Side-chain choices in a nanobody against a bacterial DUF86 domain-containing protein

A lysine projected from a helix of the target, a bacterial DUF86 domain-containing protein, offering a charged tip and a long aliphatic stem. An arginine stood beside it, and a hydrophobic patch with a partly acidic rim lay nearby. Nanobody variants against this site were ranked in turn, each against the best so far, called the working design. All structures and effects on binding were computed, and none was measured.

Target sequence: MKPRDLASLVDIIEAARLARSFLAGIAKNNFDSNLMVQSAVIRQIEVMGEATKRLSEEFRNDHPHVPWRKIAGMRDILIHAYDHVDPDEVWNVVTGAMPGLLEQLELLLKSQRLDG

Starting nanobody sequence: QLQLVESGGGLVQAGGSLRLSCTASGETDAMGWFRQGPGKEREFVAVIREFSGTIYYVDSVKGRFTISRDNAKNTLYLQMNSLKSEDTAVYYCAASEYPFSRRYDYWGKGTRVTVSS

Residues were numbered sequentially along each chain, without an antibody numbering scheme. In the starting model, the lysine, target Lys70, formed salt bridges with binder Asp29 and Glu50. Binder Phe51, Pro99 and Phe100 covered the hydrophobic surface around target Met74, while binder Ser52, Thr54 and Tyr56 lined the rim at target Glu89 and Asn92.

The first substitution, T54S in the binder's second hypervariable loop (CDR2), was predicted to be advantageous. Thr54 had hydrogen-bonded to target Glu89 and rested against Asn92, whereas serine hydrogen-bonded to both. Serine keeps the hydroxyl of threonine but lacks its methyl branch, so it may have fitted this polar rim more easily. The contacts did not establish whether the added bond itself mattered. This variant became the working design.

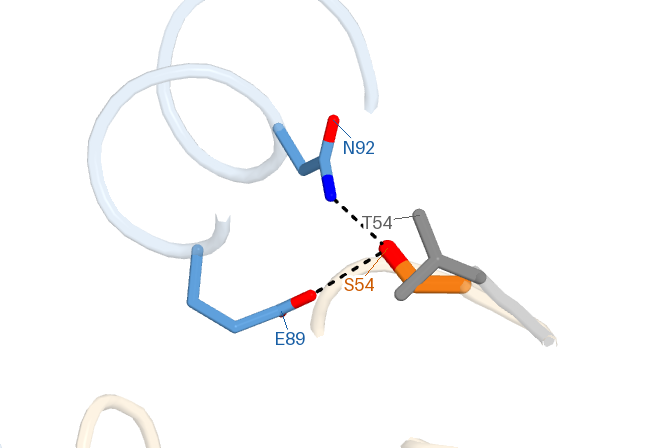
T54S is shown beside target Glu89 and Asn92, with the old side chain in gray, the new one in orange and target residues in blue. Each close-up shows one of several predicted models, with close polar atoms joined by dashes; some don't hold up in repeat predictions, and the text doesn't count them.

In the same loop, S52F was predicted to be severely damaging. Ser52 had formed a hydrogen bond with target Glu89 and lain against Asn92, but the phenylalanine variant could not be placed reliably, so its contacts were unknown. A phenyl ring cannot replace the hydrogen bond of a hydroxyl, and it probably needed more room than the position offered. Ser52 was kept.

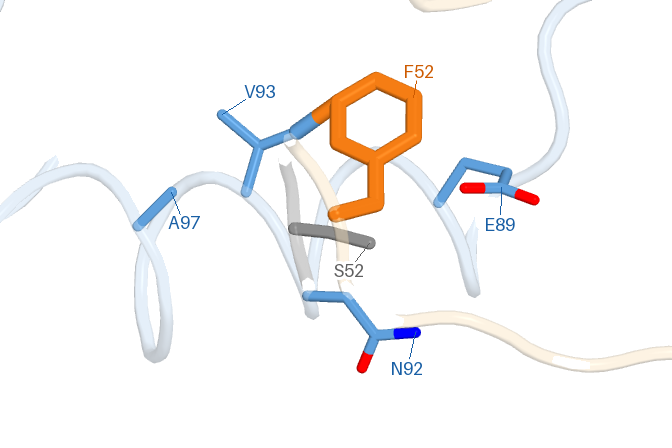
S52F is shown with target Glu89, Asn92, Val93 and Ala97.

The design carrying E50Q was predicted to be tolerated, ranking about level with the working design. The salt bridge from binder Glu50 to target Lys70 gave way to a hydrogen bond and packing against the same lysine. Glutamine has the reach of glutamate without the charge, and its neutral contacts apparently made up for the lost ion pair. With no gain, it was not carried forward.

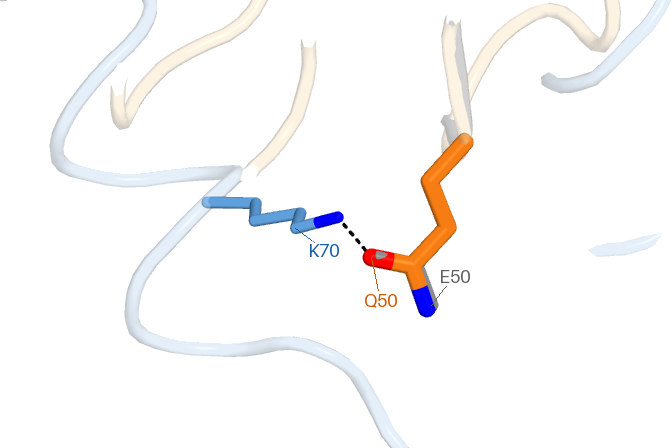
E50Q is shown next to target Lys70.

Shortening that side chain with E50D was predicted to be helpful. Aspartate formed a salt bridge with target Lys70 just as glutamate had, so the type of contact did not explain the improvement. One possibility was that the shorter, less flexible acid held its charge in place at a lower conformational cost. Asp50 joined Ser54 in the working design.

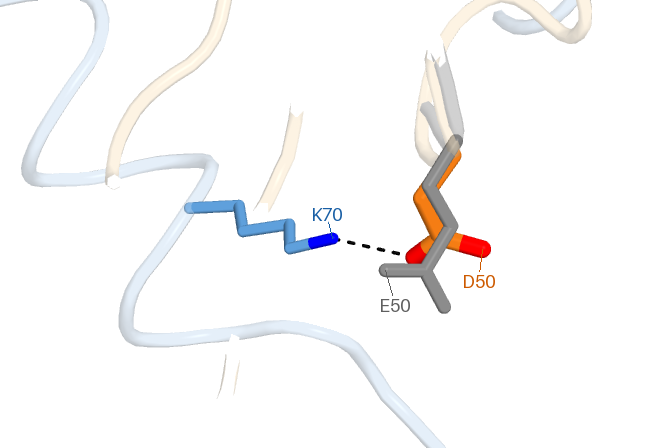
E50D is shown next to target Lys70.

At the neighbouring binder position, F51S was predicted to be very harmful. In the working design, the Phe51 ring lay among target Pro67, Lys70, Ile71, Met74, Val93 and Ala97, bridging separate stretches of the target chain. The serine variant yielded no trustworthy binding arrangement. A small polar side chain could hardly cover so broad a nonpolar surface, which was the likely reason for the decline. Phe51 stayed.

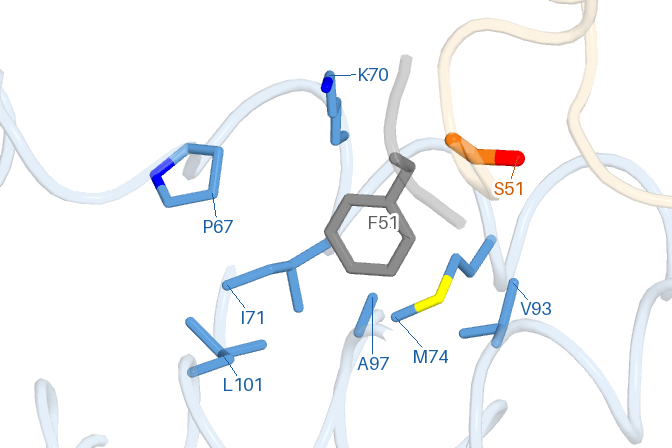
F51S is shown among target Pro67, Lys70, Ile71, Met74, Val93, Ala97 and Leu101.

The substitution E27F, in CDR1, was predicted to be damaging. Glu27 had formed a salt bridge with target Arg69 and leaned on Lys70, while phenylalanine only lay against Arg69. Elsewhere, binder Asp50 gained packing with target Lys70, and binder Phe100 and Ser101 reached target Ile77, but binder Phe51 and Tyr98 lost their packing with target Ala97 and Arg69, respectively. Removing an acid beside these basic residues plausibly cost more than the ring supplied, although the wider shifts may have contributed. Glu27 was retained.

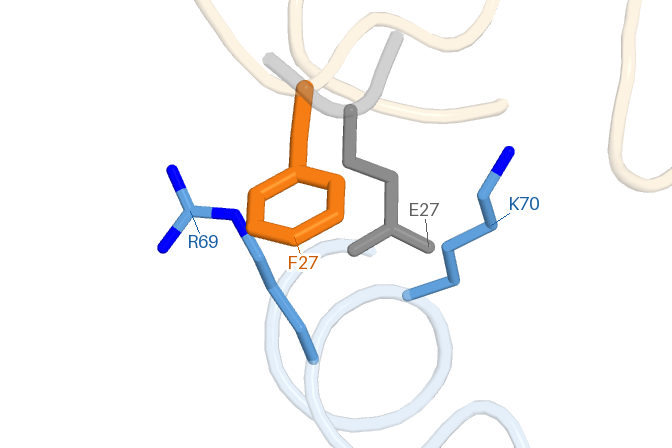
E27F is shown with target Arg69 and Lys70.

Removing a CDR3 side chain with R102G was predicted to be harmless. Arg102 had made a backbone-to-backbone hydrogen bond with target His84, bonded to the backbone of Val85, and packed against His84 and Asp86. Glycine only grazed His84. That so much contact could disappear with little effect suggested that the arginine contributed little on balance, perhaps because ordering and desolvating a long charged side chain is costly. The working design was unchanged.

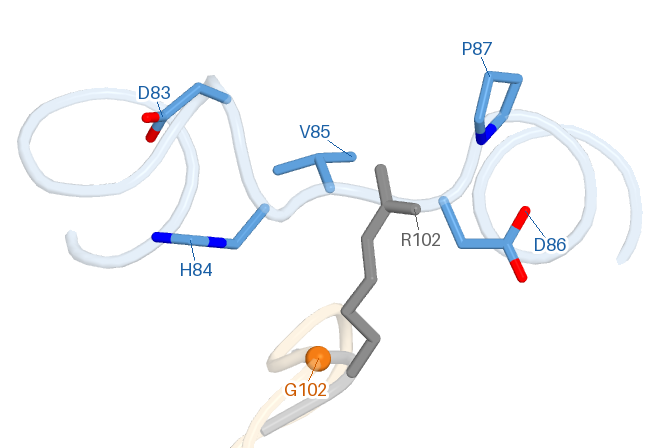
R102G is shown beside target Asp83, His84, Val85, Asp86 and Pro87.

Back in CDR2, S52T was predicted to be tolerated. Threonine preserved the hydrogen bond to target Glu89 and the contact with Asn92, and it also touched Val93. Binder Tyr56 gained a hydrogen bond to target Glu89 as well. The position seemed to have room for an extra methyl group when the hydroxyl remained, but the added contacts brought no clear benefit, and serine stayed.

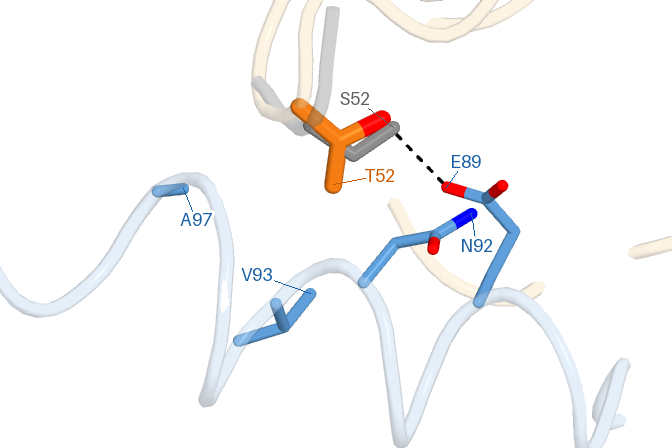
S52T is shown with target Glu89, Asn92, Val93 and Ala97.

A design with R102L was predicted to be neither helpful nor harmful. Leucine still packed against target His84 and Asp86 but lacked the hydrogen bonds that arginine had made to that loop's backbone. Binder Arg49 also lost its salt bridge to target Glu89. Together with the glycine result, this implied that the target loop asked little of the side chain at binder position 102. Arginine was left in place.

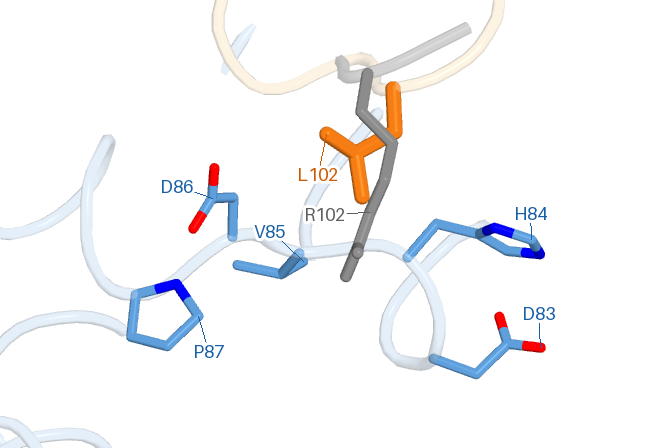
R102L is shown beside target Asp83, His84, Val85, Asp86 and Pro87.

Introducing a longer polar side chain with S54Q was predicted to be harmless. Glutamine rested against target Asn92 and gave up the hydrogen bonds that serine had made to Glu89 and Asn92. Those bonds therefore appeared dispensable, and the earlier gain at this position may have owed more to removing threonine's branch near the backbone, which glutamine also lacks. Ser54 remained in the working design.

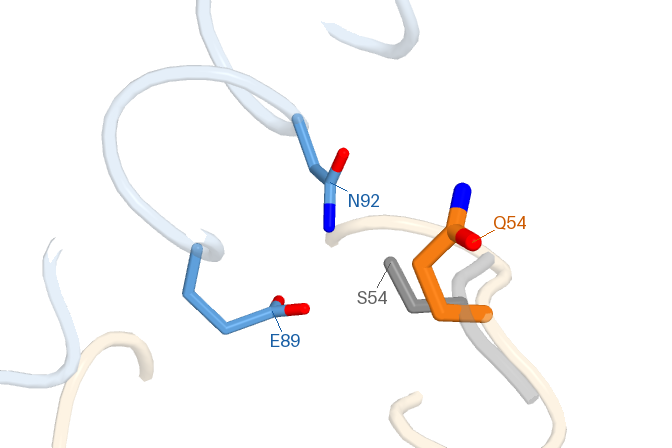
S54Q is shown with target Glu89 and Asn92.

In CDR1, D29N was predicted to be highly damaging. Asp29 had formed a salt bridge with target Lys70, and the asparagine variant gave no dependable model of the contact. Because the two side chains are nearly the same size and shape, the missing negative charge was the most likely cause. The similar acid-to-amide change at binder position 50 had been tolerated, so acids meeting the same lysine were not necessarily equivalent. Asp29 was kept.

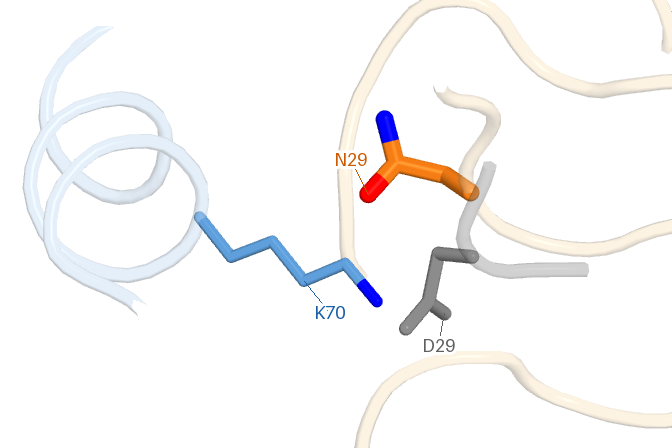
D29N is shown next to target Lys70.

Enlarging a CDR3 ring with F100W was predicted to be harmful. Phe100 had nestled among target Ile45, Met74, Leu78, Glu89, Val90 and Val93, with its backbone hydrogen-bonded to that of Asp86. Tryptophan kept all of this, reached target Ile77 and Val85, and bonded to the backbone of Met74, while binder Tyr56 gained a hydrogen bond to target Glu89. These richer contacts did not account for the poorer result, though the bulky indole may have crowded the pocket. The substitution was set aside.

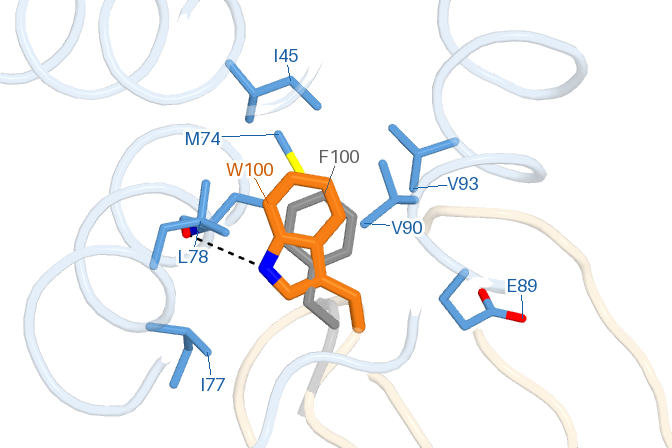
F100W is shown among target Ile45, Met74, Ile77, Leu78, Glu89, Val90 and Val93.

At the same position, F100L was predicted to be strongly advantageous. Leucine no longer reached target Ile45, but it retained the packing with Met74, Leu78, Glu89, Val90 and Val93 and the backbone bond to Asp86. Binder Ser52 now touched target Val93, and binder Ser54 lost its hydrogen bond to target Asn92. The order of leucine above phenylalanine above tryptophan suggested that a smaller aliphatic group suited the pocket better than a rigid ring. Leu100 entered the working design alongside Asp50 and Ser54.

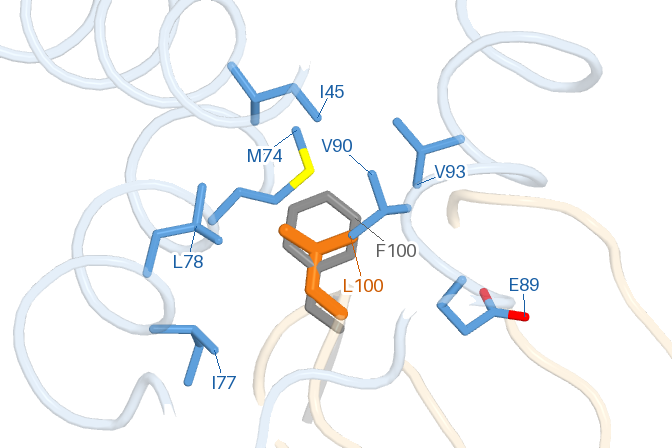
F100L is shown among target Ile45, Met74, Ile77, Leu78, Glu89, Val90 and Val93.

The substitution D29Y was predicted to be very harmful. Tyrosine lay against target Lys70 in place of the salt bridge, and that lysine also lost its packing with binder Glu27 and its hydrogen bond to the backbone of binder Thr28. Binder Phe51 parted from target Pro67. New contacts from binder Glu27, Ser52 and Ser54, to target Arg69, Glu89 and Asn92 respectively, did not compensate. As with asparagine, the result pointed to a need for negative charge here, and Asp29 stayed.

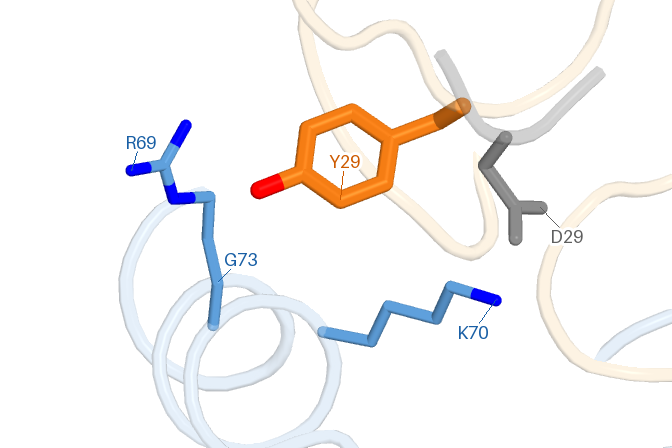
D29Y is shown with target Arg69, Lys70 and Gly73.

Exchanging one acid for another with E27D was predicted to be tolerated. Aspartate maintained the salt bridge to target Arg69 but no longer packed against Lys70. Set beside the phenylalanine result, this suggested that charge mattered more than length at binder position 27. The working design kept its glutamate.

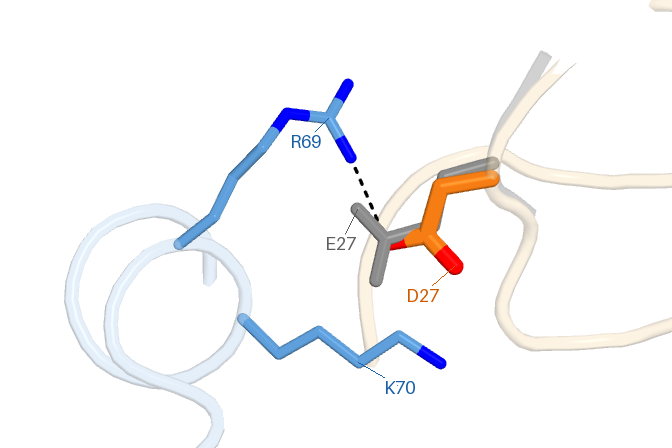
E27D is shown with target Arg69 and Lys70.

In CDR2, S52W was predicted to be severely damaging. Tryptophan spread over target Glu89, Asn92, Val93 and Ala97, but the hydrogen bond from serine to Glu89 was gone. Binder Ser54 also lost its bond to that glutamate, and binder Phe51 lost contact with target Ala97, although binder Glu27, Asp50 and Tyr98 gained some packing elsewhere. The large ring probably displaced its neighbours, in keeping with the poor showing of phenylalanine here. Ser52 was retained.

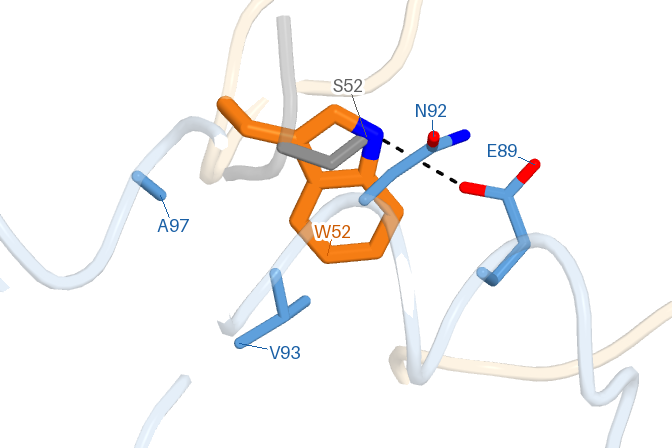
S52W is shown with target Glu89, Asn92, Val93 and Ala97.

Replacing an acid with an aromatic residue in D50Y was predicted to be harmful. Tyrosine packed against target Lys70 where aspartate had formed a salt bridge. The lysine also lost its salt bridge with binder Asp29 and its packing with binder Glu27. Since neutral glutamine had earlier stood in for glutamate at position 50, disturbance of these neighbouring contacts may have mattered as much as the lost charge. Asp50 remained.

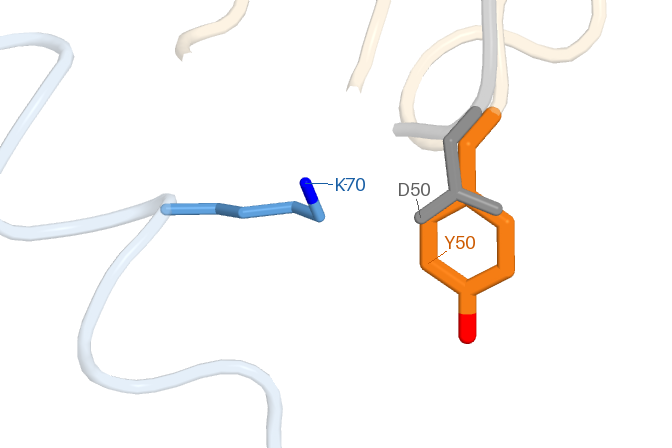
D50Y is shown next to target Lys70.

The best design overall was E50D+T54S+F100L. Its interface was modelled with confidence, and the combination was predicted to be strongly advantageous relative to the start.

Best nanobody sequence: QLQLVESGGGLVQAGGSLRLSCTASGETDAMGWFRQGPGKEREFVAVIRDFSGSIYYVDSVKGRFTISRDNAKNTLYLQMNSLKSEDTAVYYCAASEYPLSRRYDYWGKGTRVTVSS

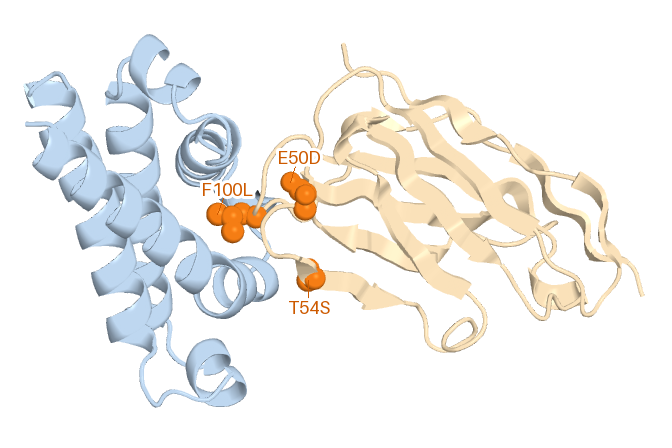
The whole complex is shown with the target in pale blue, the binder in pale orange and the side chains of E50D+T54S+F100L as orange spheres.

Taken together, the predictions favored a binder that met target Arg69 and Lys70 with acids. Binder Asp29 was the most sensitive of these, aspartate was the best residue tried at position 50, and either acid served at position 27. For the hydrophobic surface around target Met74 and Val93, they favored phenylalanine at binder position 51 and the more compact leucine at position 100. Facing target Glu89 and Asn92, binder position 52 did best with a small hydroxyl side chain, and position 54 with serine or glutamine, while position 102 accepted very different residues. The changes to avoid in the binder were neutralizing Asp29, shrinking Phe51 to a small polar residue, and placing aromatic rings at positions 27, 29, 50, 52 or 100, even where a ring touched more of the target.